# Mutations in a minibinder against an Aquisphaera putative restriction endonuclease domain

The surface covered by the binder combined a helix, nearby strands and several loops, mostly near the N-terminus of the target, a putative restriction endonuclease domain-containing protein from Aquisphaera. All structures were computed, and each effect reported here reflects a model's assessment of the interface, not a measurement.

Target sequence: MRKIVPFRLDVAGYDALDAAGTFADRRVELLNGLLVMMTTGPAHDNAVTVLGDLLEGLLPKDDWTVREEKPLVLSRHWKPIPDLVVLRGPRARYARRTPDRHDVALVVEVSDTTYPKDSGPKRRAYSRAGIREYWIIDLARRVVEIHIAGAQGLGLHATIAEHGPIPLRLDDIDFEPIPTDELFP

Starting binder sequence: DEAFEFIIRRRGKVFRALVKVLKKQARENGRDKEYIKEALKELLKQFSRNNDGFFDFDSDLPALLDFIDFD

Predicted starting complex, target first:
């Protein structure tokens, strides 16, 4: 009996399906060649919006772009829709192209029931893509996990408890810390 | 062919996009038509699951595979 090689849809195939209207108004991630539909709830959506507002208030718009729930090309079989990313450069840089792994200074995922996916396969995919800083906002535990690239890829560097500030460091530039009180109302 | 046309019309744009993507990706990787058939089967199952049953390709899949020209 021959071993079946699993089919993995690539980004070009995903883009062709998207262009044909296959996903309609749904947000669908390509994760290891699998089509995964995004669903979110009020607490998740609030945390994304609050963090987005805080980052927009702190980061110079000429140097940094904050994007919420937009596609990111990591590799041939990986095109996630991270809850939030900080990209290098102004918004105009991305007006006509999808950002890829080389544009990214920070990836953030807000986890409700999705923590195993965000701490496992997504973390490993971001790590393989060379993402150097990755945050998981864990709504159930009310903490922020900061993962930083080291010799063995992205690893847990710190866990910020409720009420503690999140250190914000992009390309070795320190910014004002981010308060966590509004992330976990 | 009337049955085939009804199936294609009801799921036409989605199904045609899937077949087109699979043929292109298989051609680029030097894969034969049996690989395309297995990949189509798998992709339709993924799409059906990920759309909360919006499309039920499992009930139509054998008939659809019989009508597709993979050459």
């Amino acid at each position: 009996m021959r071993k079946i090689v699993p089919f993995r849809l690539d980004v070009a195939g995903y883009d062709a399906l998207d262009a044909a209207g296959t996903f309609a108004d749904r947000r669908v991630e390509l994760l290891n060649g699998l089509l995964v539909m995004m669903t979110t709830g009020p607490a998740h959506d609030n945390a994304v919006t609050v963090l987005g507002d805080l980052l927009e208030g702190l980061l110079p718009k000429d140097d940094w772009t904050v994007r919420e729930e937009k596609p990111l090309v990591l590799s041939r079989h990986w095109k996630p829709i991270p809850d939030l990313v900080v990209l290098r450069g102004p918004r105009a840089r991305y007006a006509r192209r999808t950002p890829d792994r080389h544009d990214v200074a920070l990836v953030v995922e807000v986890s409700d029931t999705t923590y195993p996916k965000d701490s496992g396969p997504k973390r490993r995919a971001y790590s393989r893509a060379g993402i150097r800083e990755y945050w998981i906002i864990d709504l159930a535990r009310r903490v922020v996990e900061i993962h930083i690239a080291g010799a063995q890829g992205l690893g847990l560097h710190a866990t910020i408890a409720e009420h503690g500030p999140i250190p914000l460091r992009l390309d070795d530039i320190d910014f004002e810390p981010i308060p966590t009180d509004e992330l976990f109302p | 062919d009337e049955a085939f046309e009804f199936i294609i019309r009801r799921r036409g744009k989605v199904f045609r996009a899937l077949v087109k993507v699979l043929k292109k990706q298989a051609r680029e990787n030097g894969r034969d038509k049996e690989y395309i058939k297995e990949a189509l089967k798998e992709l339709l199952k993924q799409f059906s699951r990920n759309n909360d049953g919006f499309f039920d390709f499992d009930s139509d899949l054998p008939a659809l595979l019989d009508f597709i020209d993979f050459d």

The 71-residue starting binder had no reliably predicted placement on the target. Each round mutated the incumbent, the best design up to that point, and was compared with it.

## Round 1: Y to R at position 35

Mutating Y to R at position 35, in the binder's second helix, lowered the design's rank. A flexible, positive side chain replaced an aromatic ring, but neither version had a dependable pose, so contacts could not explain the decline. Y35 was retained.

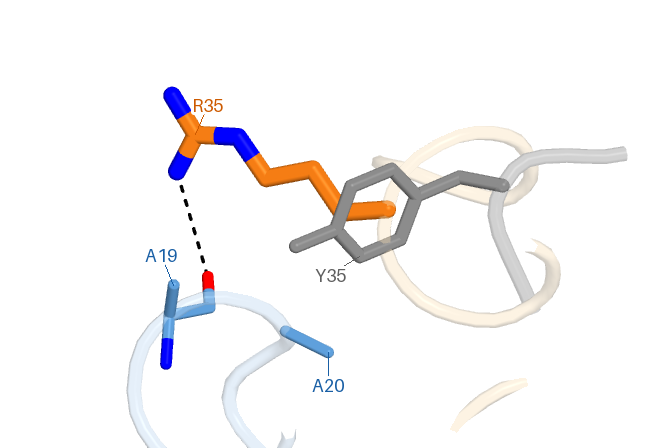
Y to R at position 35 near target A19 and A20, with the old binder laid onto the new pose, the old side chain gray, the new one orange and target residues blue. Throughout, dashed lines are the polar contacts of just the one model drawn; the discussion ignores those that don't recur across predictions.

## Round 2: A to G at position 17 and A to V at position 39

With A to G at position 17 in the first helix and A to V at position 39 in the second, the binder was predicted to bind worse. Its placement remained uncertain. Glycine and branched valine both generally favor helices less than alanine, but their effects could not be separated, and both were discarded.

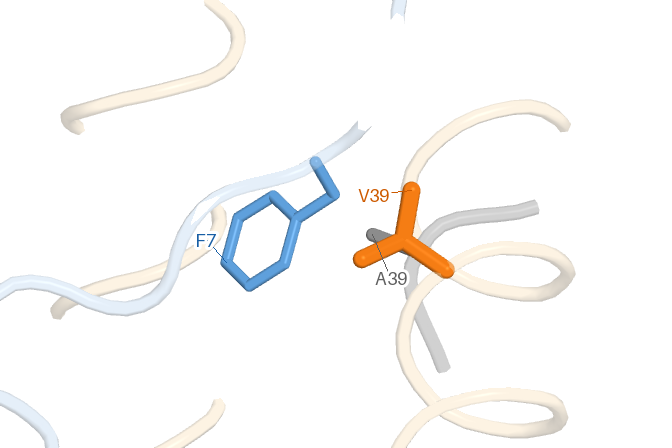
A to V at position 39, shown with target F7.

## Round 3: N to S at position 50

The mutation of N to S at position 50, in the second helix, left the rank about the same. Exchanging one small polar side chain for another did not settle the pose, and the starting design remained the incumbent.

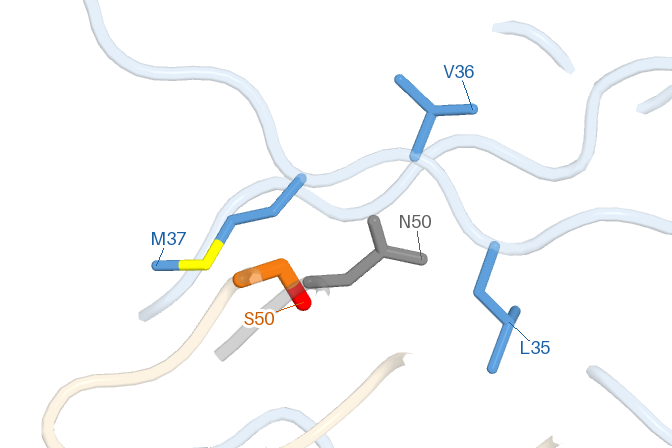
N to S at position 50, shown with target L35, V36 and M37.

## Round 4: N to I at position 50

Changing N to I at position 50 made the binder more likely to bind, by the model. A defined pose emerged, with I50 resting against target V28 and L35 and forming a backbone hydrogen bond to target R26. These nonpolar strand residues probably suited isoleucine better than either asparagine or serine. This design became the incumbent.

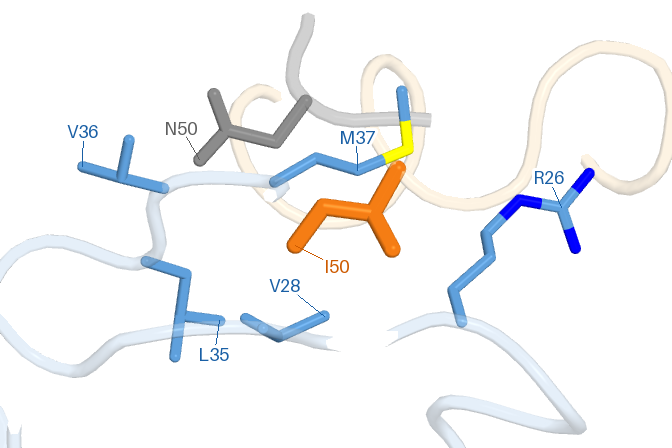
N to I at position 50, shown with target R26, V28, L35, V36 and M37.

## Round 5: L to F at position 22

Weaker binding was predicted for L to F at position 22, in the first helix. Leucine had lain against target F7, whereas the phenylalanine variant could no longer be placed reliably. The larger, stiffer ring may have crowded that contact, and L22 stayed.

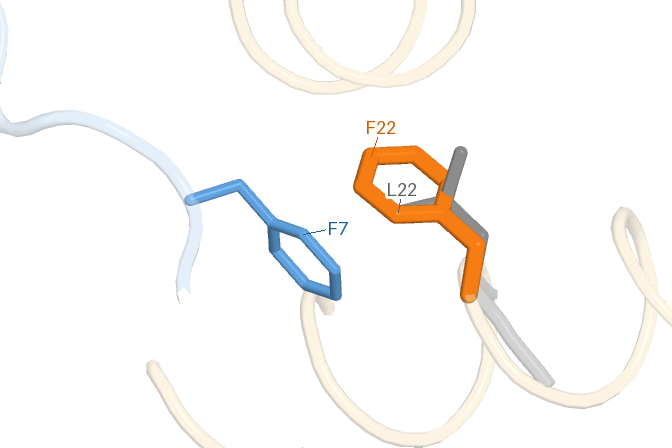
L to F at position 22, shown with target F7.

## Round 6: N to E at position 29

After mutation of N to E at position 29, in the first helix, the binder was predicted to bind far more tightly. Asparagine had only grazed target R76, but the longer, negative glutamate formed a salt bridge with it. The pose shifted, and binder L43 lost contact with target F7. The new charge pair plausibly outweighed that loss, and E29 joined I50 in the incumbent.

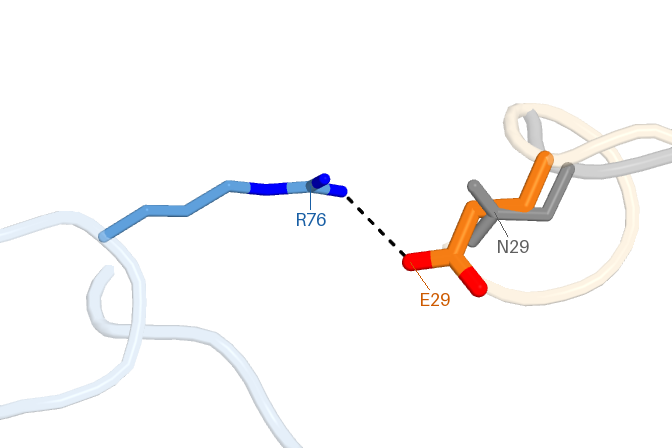
N to E at position 29, shown with target R76.

## Round 7: L to A at position 43

The design with L to A at position 43, in the second helix, ranked far lower. Leucine had only brushed target L35, and alanine made no lasting target contact. The pose moved: binder F47 gained packing against target L17 and L35, while binder Y35 lost its hydrogen bond to the backbone of target V5. So large a penalty for so light a contact suggested that leucine helped position the helices. L43 was kept.

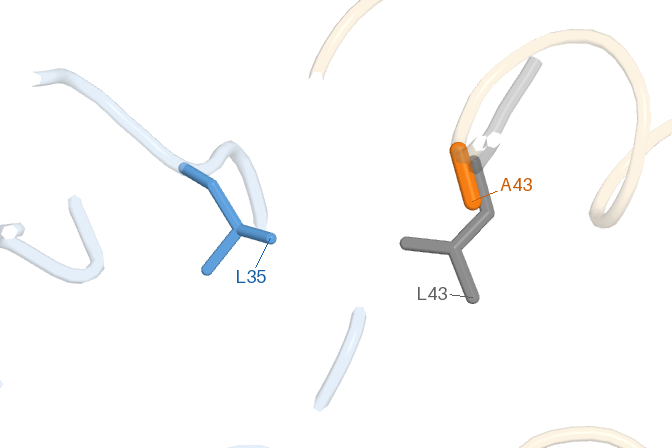
L to A at position 43, shown with target L35.

## Round 8: K to M at position 23

Predicted binding was essentially unchanged by K to M at position 23, in the first helix. Neither side chain engaged the target consistently, which may be why removing the charge mattered little. The mutation was not adopted.

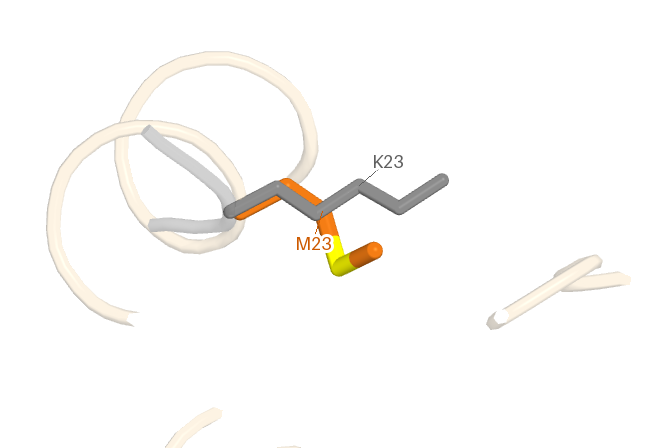
K to M at position 23, with no target residue close enough to be drawn.

## Round 9: I to V at position 50 and L to A at position 64

Combining I to V at position 50 with L to A at position 64 gave a binder predicted to bind worse. Valine preserved isoleucine's backbone hydrogen bond to target R26 and its packing against target V28, L35 and M37, and also touched target V36. Binder D52 gained a salt bridge with target R26. Position 64, in the third helix, had no persistent target contact in either form.

These contacts did not account for the decline. Looser packing at the interface or within the binder was possible, but neither mutation was tested alone, and both were dropped.

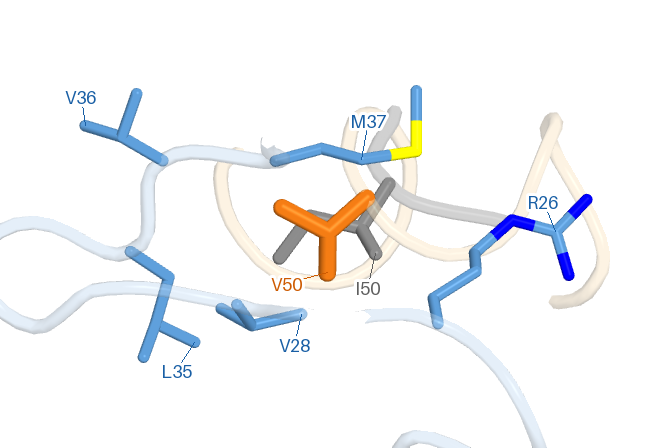
I to V at position 50, shown with target R26, V28, L35, V36 and M37.

## Round 10: E to W at position 29

Mutating E to W at position 29 made the binder far less likely to bind, by the model. The salt bridge with target R76 disappeared, along with any dependable pose. Like the earlier asparagine, tryptophan lacked a negative charge, and its bulk may have added a steric cost. E29 remained.

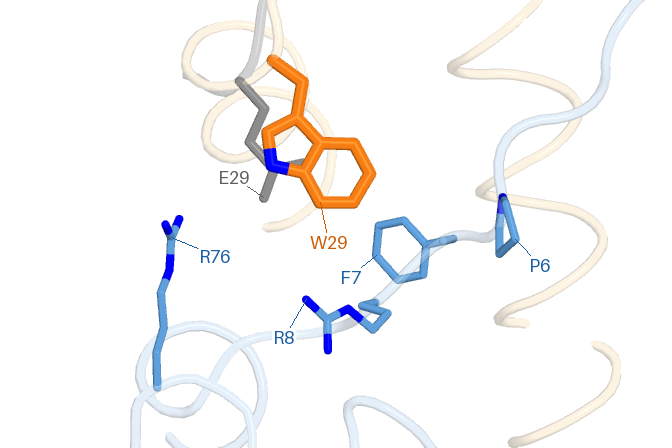
E to W at position 29, shown with target P6, F7, R8 and R76.

## Round 11: A to T at position 39

A lower rank followed the mutation of A to T at position 39. Both residues sat against target F7, and binder R31 gained contact with target V5, so no lost contact explained the result. A branched side chain may have fitted poorly beside the ring, which would also agree with the earlier valine-containing pair. Alanine was retained.

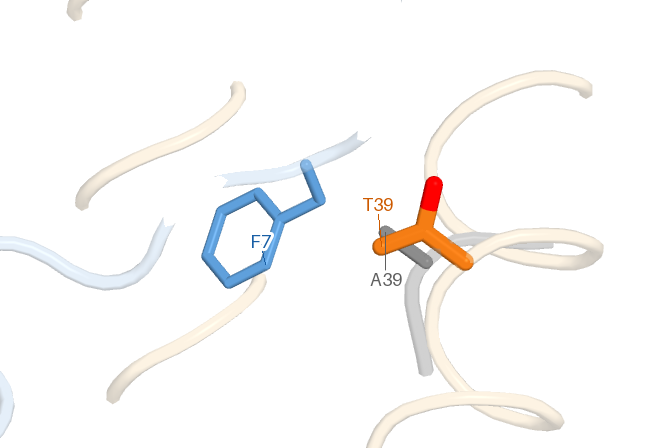
A to T at position 39, shown with target F7.

## Round 12: F to L at position 47 and F to I at position 67

Together, F to L at position 47 and F to I at position 67 were predicted to make the binder bind better. In the second helix, L47 kept phenylalanine's packing against target T22 and F23 and also reached target L35. Position 67, in the third helix, had no stable target contact before or after.

The pose shifted, bringing binder R31 against target V5 and binder F55 against target T22, while binder N51 formed a hydrogen bond to the backbone of target T22. The smaller side chains may have let the binder seat more closely, though neither could be credited alone. Both entered the incumbent.

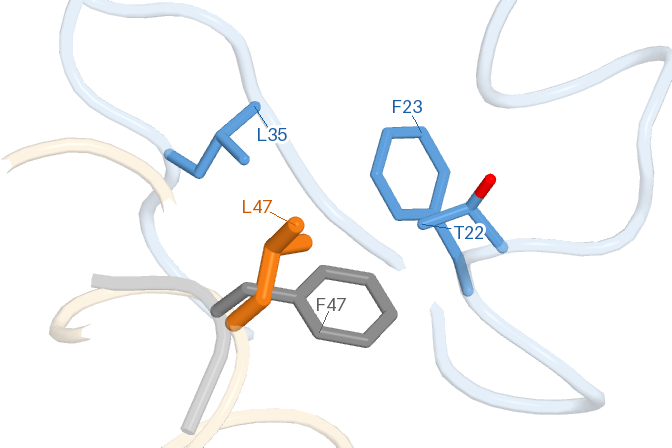
F to L at position 47, shown with target T22, F23 and L35.

## Round 13: Q to N at position 25

The binder carrying Q to N at position 25, in the first helix, was predicted to bind more weakly. Glutamine had packed against target F7, L9 and D10 and hydrogen-bonded to the backbone of target R8 and D10. Asparagine kept only the F7 contact, probably because its shorter side chain left the amide out of reach. Binder E28 gained a salt bridge with target R76, and binder L43 regained target F7, apparently without compensating. Q25 stayed.

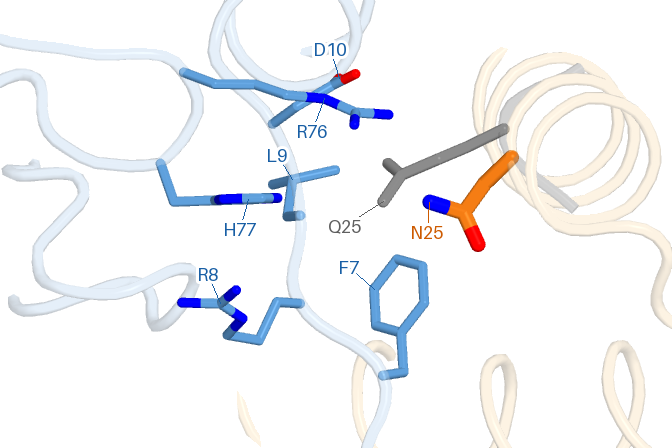
Q to N at position 25, shown with target F7, R8, L9, D10, R76 and H77.

## Round 14: L to Y at position 18

With L to Y at position 18, in the first helix, far worse binding was predicted. Tyrosine kept leucine's contact with target L17 and extended to target T22, but binder N51 and F55 both lost their interactions with that threonine. The larger ring seemed to displace these loop residues, and the mutation was rejected.

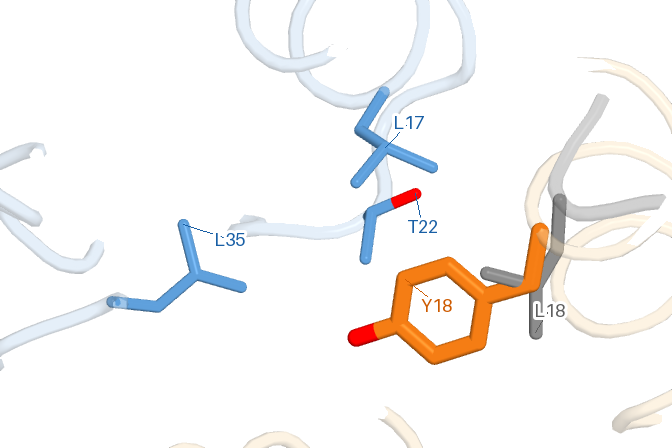
L to Y at position 18, shown with target L17, T22 and L35.

## Round 15: G to M at position 12 and R to F at position 31

The pairing of G to M at position 12 with R to F at position 31 ranked lower. Position 12, in the first helix, held no regular target contact either way. In the following loop, arginine had rested against target V5, a contact phenylalanine did not maintain. That loss may have contributed, but the mutations were not separated, and neither was kept.

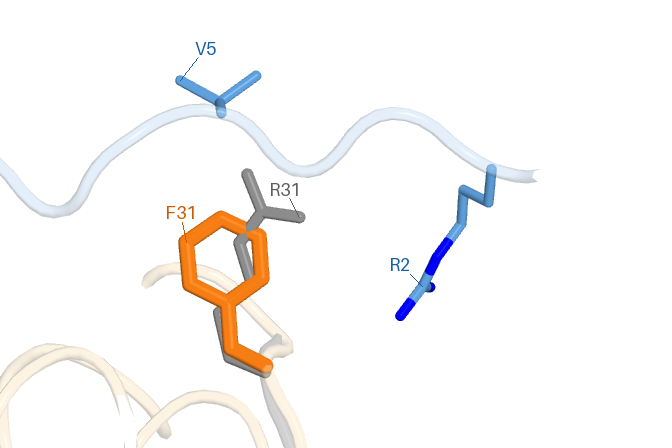
R to F at position 31, shown with target R2 and V5.

## The final design

The best design came from round 12 and carried N to E at position 29, F to L at position 47, N to I at position 50 and F to I at position 67. It ranked far higher than the start, and its interface was confidently predicted.

Final binder sequence: DEAFEFIIRRRGKVFRALVKVLKKQAREEGRDKEYIKEALKELLKQLSRINDGFFDFDSDLPALLDIIDFD

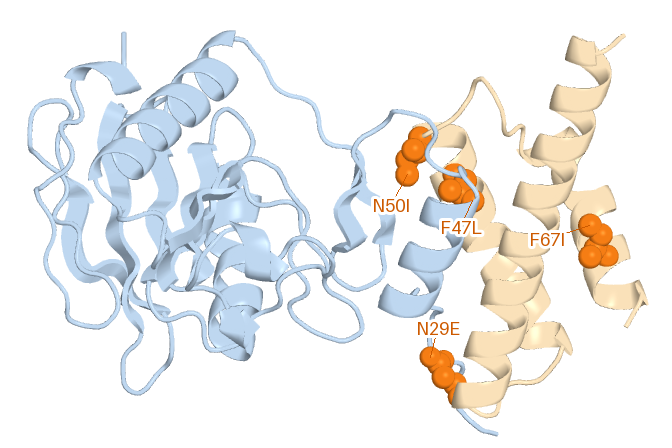
The whole final complex, with the target pale blue, the binder pale orange and side chains that differ from the start as orange spheres.

## What the target wanted from a binder

The predictions favored aliphatic packing along the target's strands, with binder I50 against target V28 and L35, and binder L43 and L47 also meeting target L35. Leucine at 47 was tested only alongside isoleucine at 67. Around target F7, the model preferred leucine at binder position 22 and a small alanine at 39, while binder Y35 added packing and hydrogen bonds to the target backbone. Leucine at binder position 18 covered target L17 and appeared to leave target T22 free for binder N51 and F55.

The favored polar residues were glutamate at binder position 29, paired with target R76, and glutamine at 25, long enough to reach the backbone of target R8 and D10. The predictions argued against large aromatics at binder positions 18, 22 and 29, shorter side chains at 25 and 43, threonine at 39, and small polar residues at 50.